The target was a cupin domain-containing protein from Succinivibrionaceae.

Target sequence: MAFEVVLSDKSKKFENKSESEHVSFCDIGEFACIKDYIMECPDAKLTMNSKLFLKDLLKFTGMEMSFGYMEPDTVGPFSHKHKLNEEVYIVLSGNGTMTVDNKDYSLKEGSVMRIDPAGVRKLSSGNKGLTYICIQTKSNSLEGYTMTDGEIL

Starting minibinder: GEDYDFELDEDEESVLEILLQYVDDEEAFEEFLEILKEGLKAAGVTLDENSSDNAFNRMADYSRLYRKNGSDEALKEIIENAKVIFKILFQ

Folding the sequences together gives this model.
């Protein structure tokens, strides 16, 4: 059972989507247009607005990444934590609050936050709405950082 | 730690661990499903409530079958539907 990405204007499609031996690629459009994405799961009869998950679309193997938009003054539905994955939030525009372990962190354009798996978090948007990237990857999984994994050819 | 006849990936095992807290008690499971519906509504997710075959109706129906006879197929169906919902809610 999988999510399918559909634009709110169904006549539009991802530009420059391509696959090659080592590359999965697409243009997702301008960040202001993230609100126009629709994630459909027909088998579940669910429709999610203003969200784009990239892992399956671009065949990521080491992370999930999503783009999201929250309408102004929206409170996230749950506080939650993870078992294995850390998360990074990158704010592209708007304002909001990330509450982690009962402490509030104000978010604005350029805010970057990493949350440990155990951090109990809840996201809310402010009066400008909130456009963001969320990345998940397994905590402590980065190996061969810059100096030992890169090769000059 | 339940015995079942199918393989699960890491995400599905996490979903099962949560489901096992509720699935054996009909009232607890129905309340759990209502909490998930309220969470989806708050997240701006639309459920086609006119469809008898939506994810929530499937989970409710298969949970009744699972409680009746321990069906592995019923449990697998519950996991498949819950996995989609949890992906939305536990971003």
């Amino acid at each position: 059972m999988a999510f399918e990405v559909v634009l709110s204007d169904k006549s539009k499609k991802f530009e420059n989507k391509s696959e090659s031996e080592h590359v999965s690629f697409c243009d997702i459009g301008e960040f202001a247009c993230i609100k126009d994405y629709i994630m459909e799961c027909p088998d579940a009869k669910l429709t999610m607005n203003s969200k784009l998950f990239l892992k399956d679309l671009l065949k990521f193997t080491g992370m999930e990444m999503s783009f999201g938009y929250m309408e102004p003054d929206t409170v996230g539905p749950f506080s939650h934590k993870h078992k294995l994955n850390e998360e990074v939030y990158i704010v592209l525009s708007g304002n909001g609050t990330m509450t982690v372990d009962n402490k509030d962190y104000s978010l604005k354009e350029g805010s970057v936050m990493r949350i440990d798996p155990a951090g109990v978090r809840k996201l809310s948007s402010g009066n400008k709405g909130l456009t963001y990237i969320c990345i998940q990857t397994k905590s402590n999984s980065l190996e061969g950082y810059t100096m030992t994994d890169g090769e000059i050819l | 730690g339940e015995d079942y006849d199918f393989e699960l990936d890491e995400d599905e095992e996490s979903v099962l661990e949560i489901l096992l807290q509720y699935v054996d008690d009909e009232e607890a499971f129905e309340e759990f499903l209502e909490i998930l519906k309220e969470g989806l509504k708050a997240a701006g997710v639309t459920l086609d409530e006119n469809s008898s075959d939506n994810a929530f109706n499937r989970m409710a129906d298969y949970s009744r079958l699972y409680r009746k006879n321990g069906s592995d197929e019923a449990l697998k169906e519950i996991i498949e539907n819950a996995k989609v919902i949890f992906k939305i809610l536990f971003q």

All structures and binding changes described here came from computation, not from experiment.

## Design 1: G39L+L47Y

With G39L+L47Y in the binder, computed binding held steady. G39, in helix 2, had only grazed target P77 and F78. Leucine settled against F78, but binder I35 lost its contact with that ring, so one hydrophobic contact may simply have replaced another. In strand 2, Y47 lay against target L46 just as leucine had. The starting sequence remained the parent.

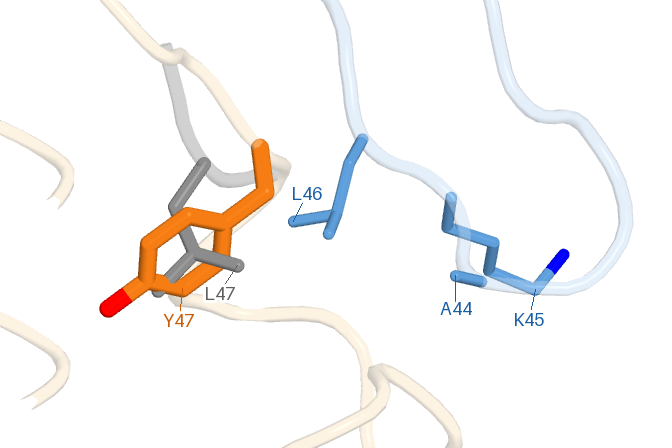
L47Y beside target A44, K45 and L46, with the old side chain gray, the new one orange and the target residues blue. These views use one predicted model apiece and draw its polar contacts as dashes; the text goes by what most predictions agree on, which may be fewer bonds.

## Design 2: S51W

S51W sent computed binding down. The small loop serine had rested against target K45, and with tryptophan the binder could not be placed reliably. The large ring may not have fitted there, though no dependable structure was available to show it. The edit was dropped.

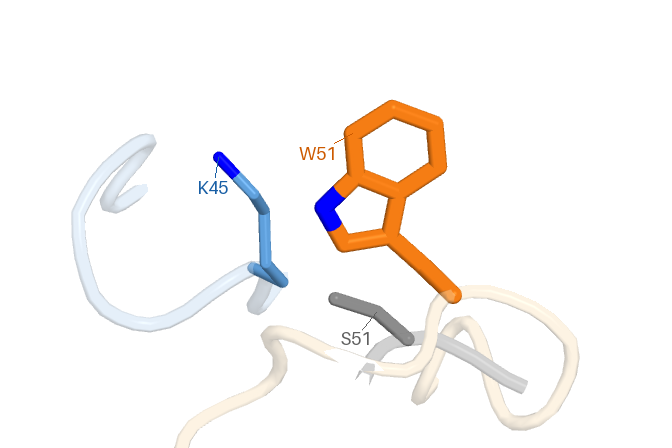
S51W with target K45.

## Design 3: E10P

Computed binding was essentially unchanged by E10P, and the parent stood. This loop glutamate had only brushed target L84, and proline made no lasting contact, suggesting that the side chain contributed little. Elsewhere, binder Q91 let go of target S66 and C134 at no evident cost.

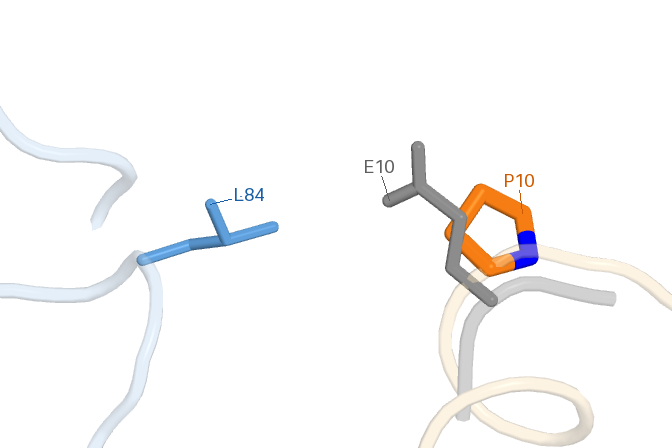
E10P with target L84.

## Design 4: A55E

A55E lowered computed binding and was not kept. In helix 3, A55 had nestled against target A44, their backbones joined by a hydrogen bond. The glutamate variant had no trustworthy bound arrangement. Backbones this close leave little room, so a longer, charged side chain was probably hard to accommodate.

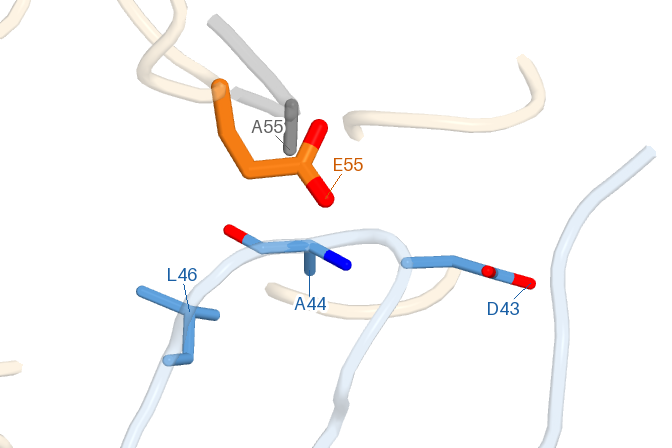
A55E with target D43, A44 and L46.

## Design 5: V45Y+D53W

Under V45Y+D53W, computed binding went down sharply. V45, in strand 2, had sat against the hydrophobic target residues L46 and M48, while loop residue D53 had skimmed target D43 and K45. The new complex was too uncertain for its contacts to be read. Either aromatic ring might have crowded the interface, and both edits were discarded.

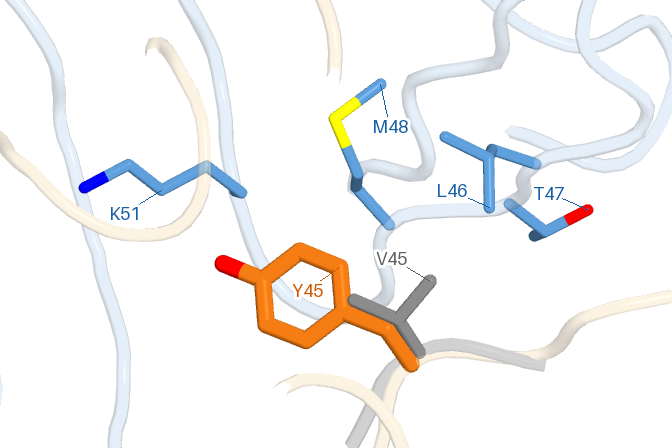
V45Y with target L46, T47, M48 and K51.

## Design 6: G39M+N54D

G39M+N54D left computed binding about level. Like leucine before it, M39 reached target F78 while binder I35 lost it, again suggesting an even exchange. In the loop, D54 leaned on target K45 as asparagine had, forming no salt bridge despite its negative charge. Binder D53 gained a backbone hydrogen bond to that lysine. Neither edit was carried forward.

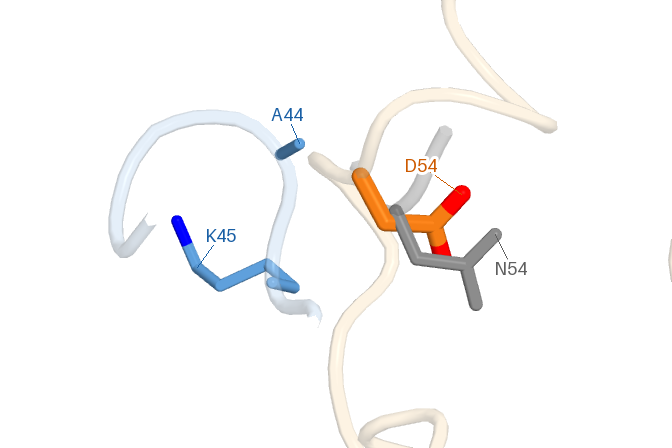
N54D with target A44 and K45.

## Design 7: K76R+I88A

Computed binding went up with K76R+I88A, both in helix 4. Position 76 had no stable target contact as either lysine or arginine. I88 had touched target M48, whereas the smaller alanine touched both M48 and F3. Binder A43 also gained a contact with target P77.

Trimming a side chain can let a helix settle closer to a hydrophobic surface. That was a plausible explanation here, but neither edit was tested alone. This design became the parent.

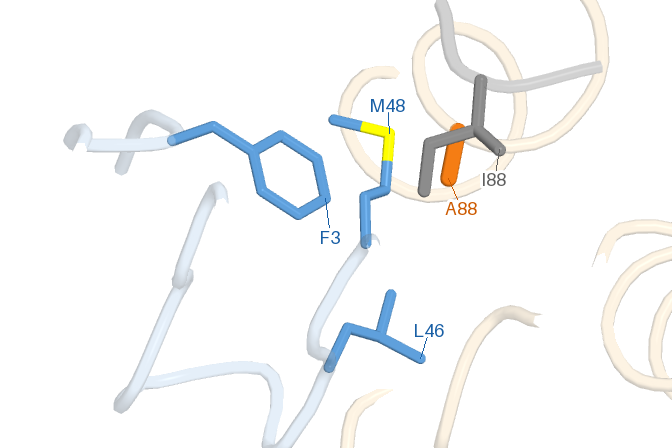
I88A with target F3, L46 and M48.

## Design 8: G44Q

G44Q raised computed binding. The glycine, in the loop just before strand 2, had made a backbone hydrogen bond to target N49. Glutamine kept it, added a backbone-to-backbone bond with N49, and hydrogen-bonded to the backbones of target Y69 and E71.

Glutamine's amide can both donate and accept hydrogen bonds, which suits exposed backbone, and the added bonds probably secured this end of the strand. G44Q joined K76R+I88A in the parent.

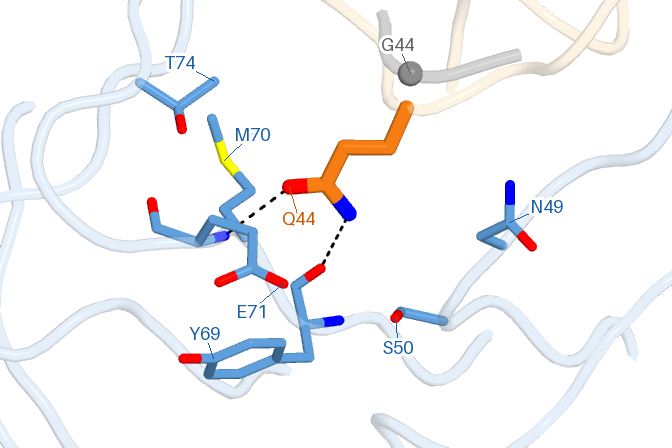
G44Q with target N49, S50, Y69, M70, E71 and T74.

## Design 9: Y4G+Q44R

Y4G+Q44R drove computed binding far down. Binder Y4, in the N-terminal loop, had lain against target F78, and glycine gave up that aromatic contact. R44 preserved the bonds to target N49 and gained a hydrogen bond to S50 and a salt bridge with E71, but lost glutamine's bonds to the Y69 and E71 backbones.

Either loss could have been responsible, and the new salt bridge did not save the pair. The parent kept Y4 and Q44.

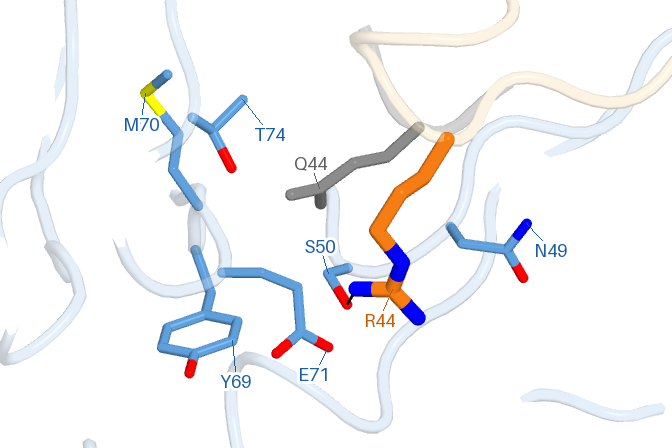
Q44R with target N49, S50, Y69, M70, E71 and T74.

## Design 10: N54D

Made alone, N54D brought computed binding down, and it was rejected. Position 54 still touched target K45, but neighbouring binder D53 lost its salt bridge to that lysine. A second negative charge may have pushed D53 out of place.

The same edit had been tolerated in design 6, whose parent had no such bridge to lose, although the presence of G39M there complicated the comparison.

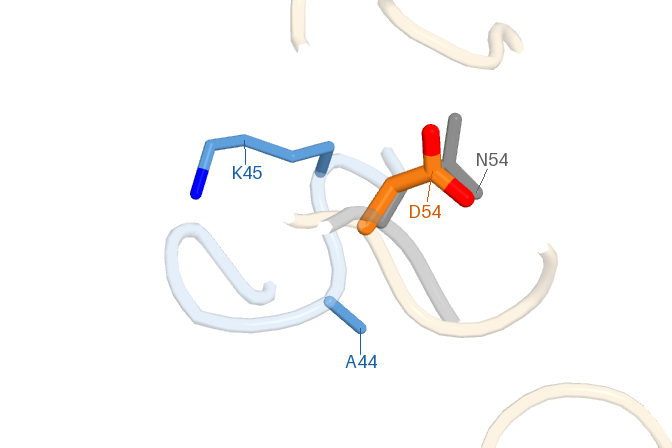
N54D beside target A44 and K45.

## Design 11: D5S+V45L

Computed binding fell steeply with D5S+V45L. Loop position 5 made only glancing contact before and after, and L45 met target L46 and M48 as valine had. Elsewhere, binder E17 lost its salt bridge with target K83, and binder S51 and V84 lost their contacts with target K45 and C41, respectively.

Valine's branched shape favors strands, and the longer leucine may have shifted the binder, but the local contacts did not explain the drop or show which edit caused it. Both were set aside.

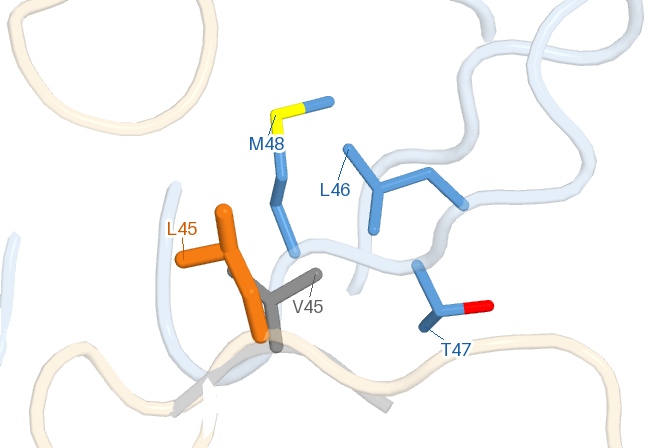
V45L with target L46, T47 and M48.

## Design 12: I35Q+L36A

I35Q+L36A made no appreciable difference to computed binding. Both helix 2 residues had pressed against target F78, and neither replacement held a target contact. Other binder residues, including Y4, also met that ring in the parent, which may have made these two dispensable. The parent was retained.

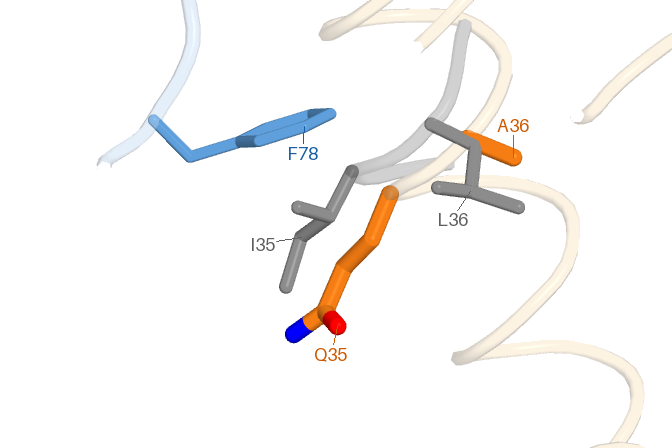
I35Q+L36A with target F78.

## Design 13: I85F

With I85F, computed binding went down by a wide margin. In helix 4, I85 had scarcely reached target L46, and phenylalanine found no steady partner on the target. Despite a few new contacts elsewhere, binder V45 lost target M48, and binder E17 and D53 lost their salt bridges to target K83 and K45.

Such scattered changes suggested that the ring disturbed the binder's own packing. The parent kept isoleucine.

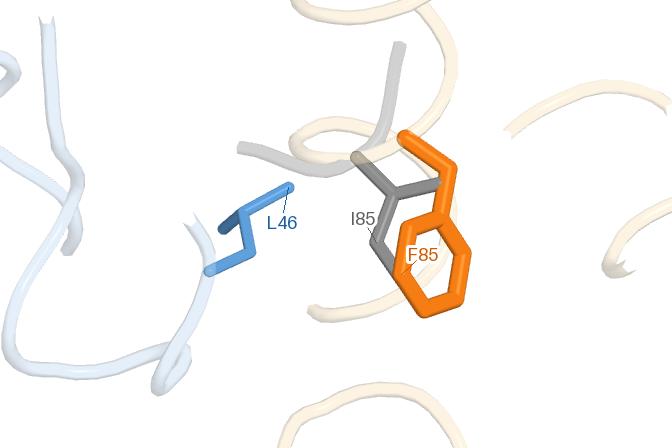
I85F with target L46.

## Design 14: D48T

D48T caused a large fall in computed binding and was not adopted. Just after strand 2, D48 had paired its backbone with that of target K45. Threonine kept this bond, added another to the K45 backbone and rested against the lysine, while binder S51 lost its contact there.

These contacts did not account for the fall. Aspartate's charge may have complemented the lysine, or its side chain may have held the loop in shape.

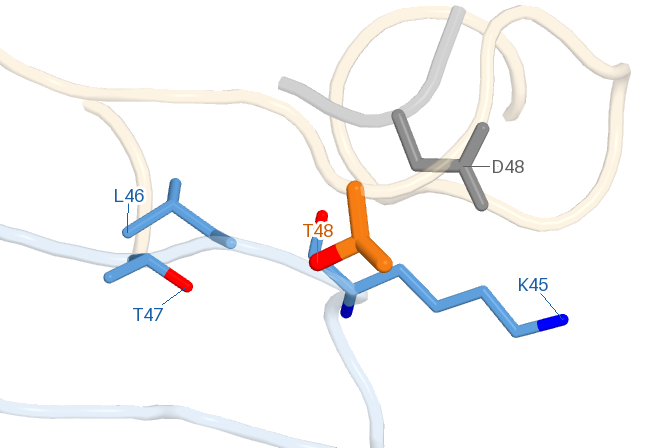
D48T with target K45, L46 and T47.

## Design 15: E7R

After E7R, computed binding stayed about where it had been. In strand 1, E7 had lain along target K81 and K83. Arginine brought a positive charge close to K81 but also reached target V120, so repulsion and new packing may have cancelled. The parent was unchanged.

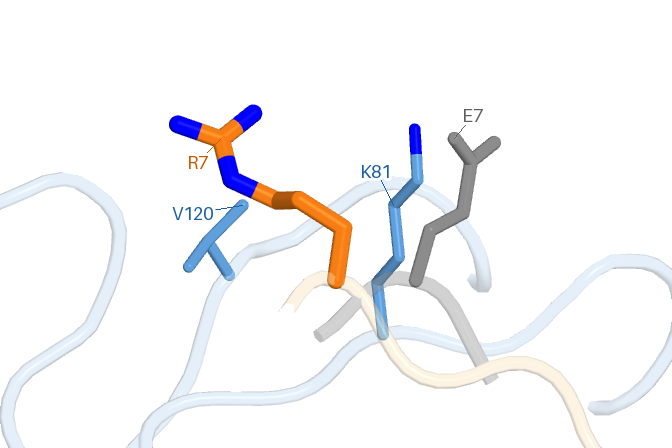
E7R with target K81 and V120, the old binder overlaid on the new pose.

## What the target wants

The best overall was design 8, carrying G44Q+K76R+I88A, with computed binding far above the start and a confidently predicted interface.

Final sequence: GEDYDFELDEDEESVLEILLQYVDDEEAFEEFLEILKEGLKAAQVTLDENSSDNAFNRMADYSRLYRKNGSDEALREIIENAKVIFKALFQ

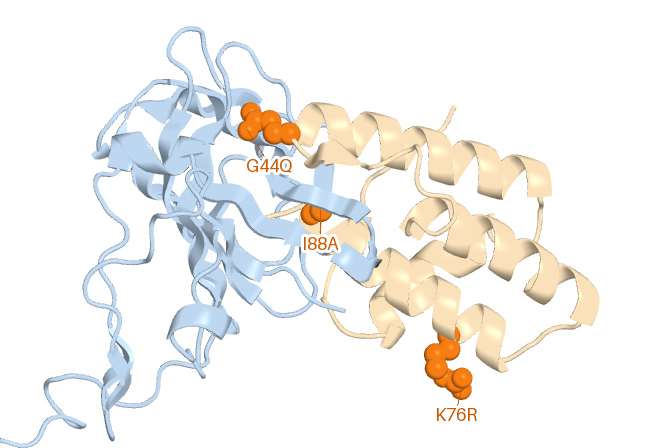
The whole final complex, with the target pale blue, the binder pale orange and the side chains of G44Q+K76R+I88A as orange spheres.

The predictions favored a binder that paired backbones with two stretches of the target. Binder F6 and L8 bonded to target S79 and K81, while binder Q44, T46, D48 and A55 bonded along target A44 to N49. Glutamine at binder position 44, reaching further target backbone, was the only edit that raised computed binding on its own.

Around this pairing, the predictions favored compact hydrophobic residues: binder V45 against target L46 and M48, and binder A88, introduced together with R76, against target F3 and M48. Near target A44 and K45, they favored keeping binder S51 and A55 small, D48 as aspartate and N54 neutral beside the salt-bridging D53. The best design also covered target F78 with binder Y4, F6, L89 and F90, and paired binder E17 with target K83.

Binder positions 7, 10, 35, 36, 39 and 47 tolerated the edits tried, without predicted gain. The predictions argued against large aromatic rings at 51 or 85, added negative charge at 54 or 55, and threonine at 48. They also disfavored V45Y+D53W, Y4G+Q44R and D5S+V45L, though the cost of each individual edit in those pairs remained unknown.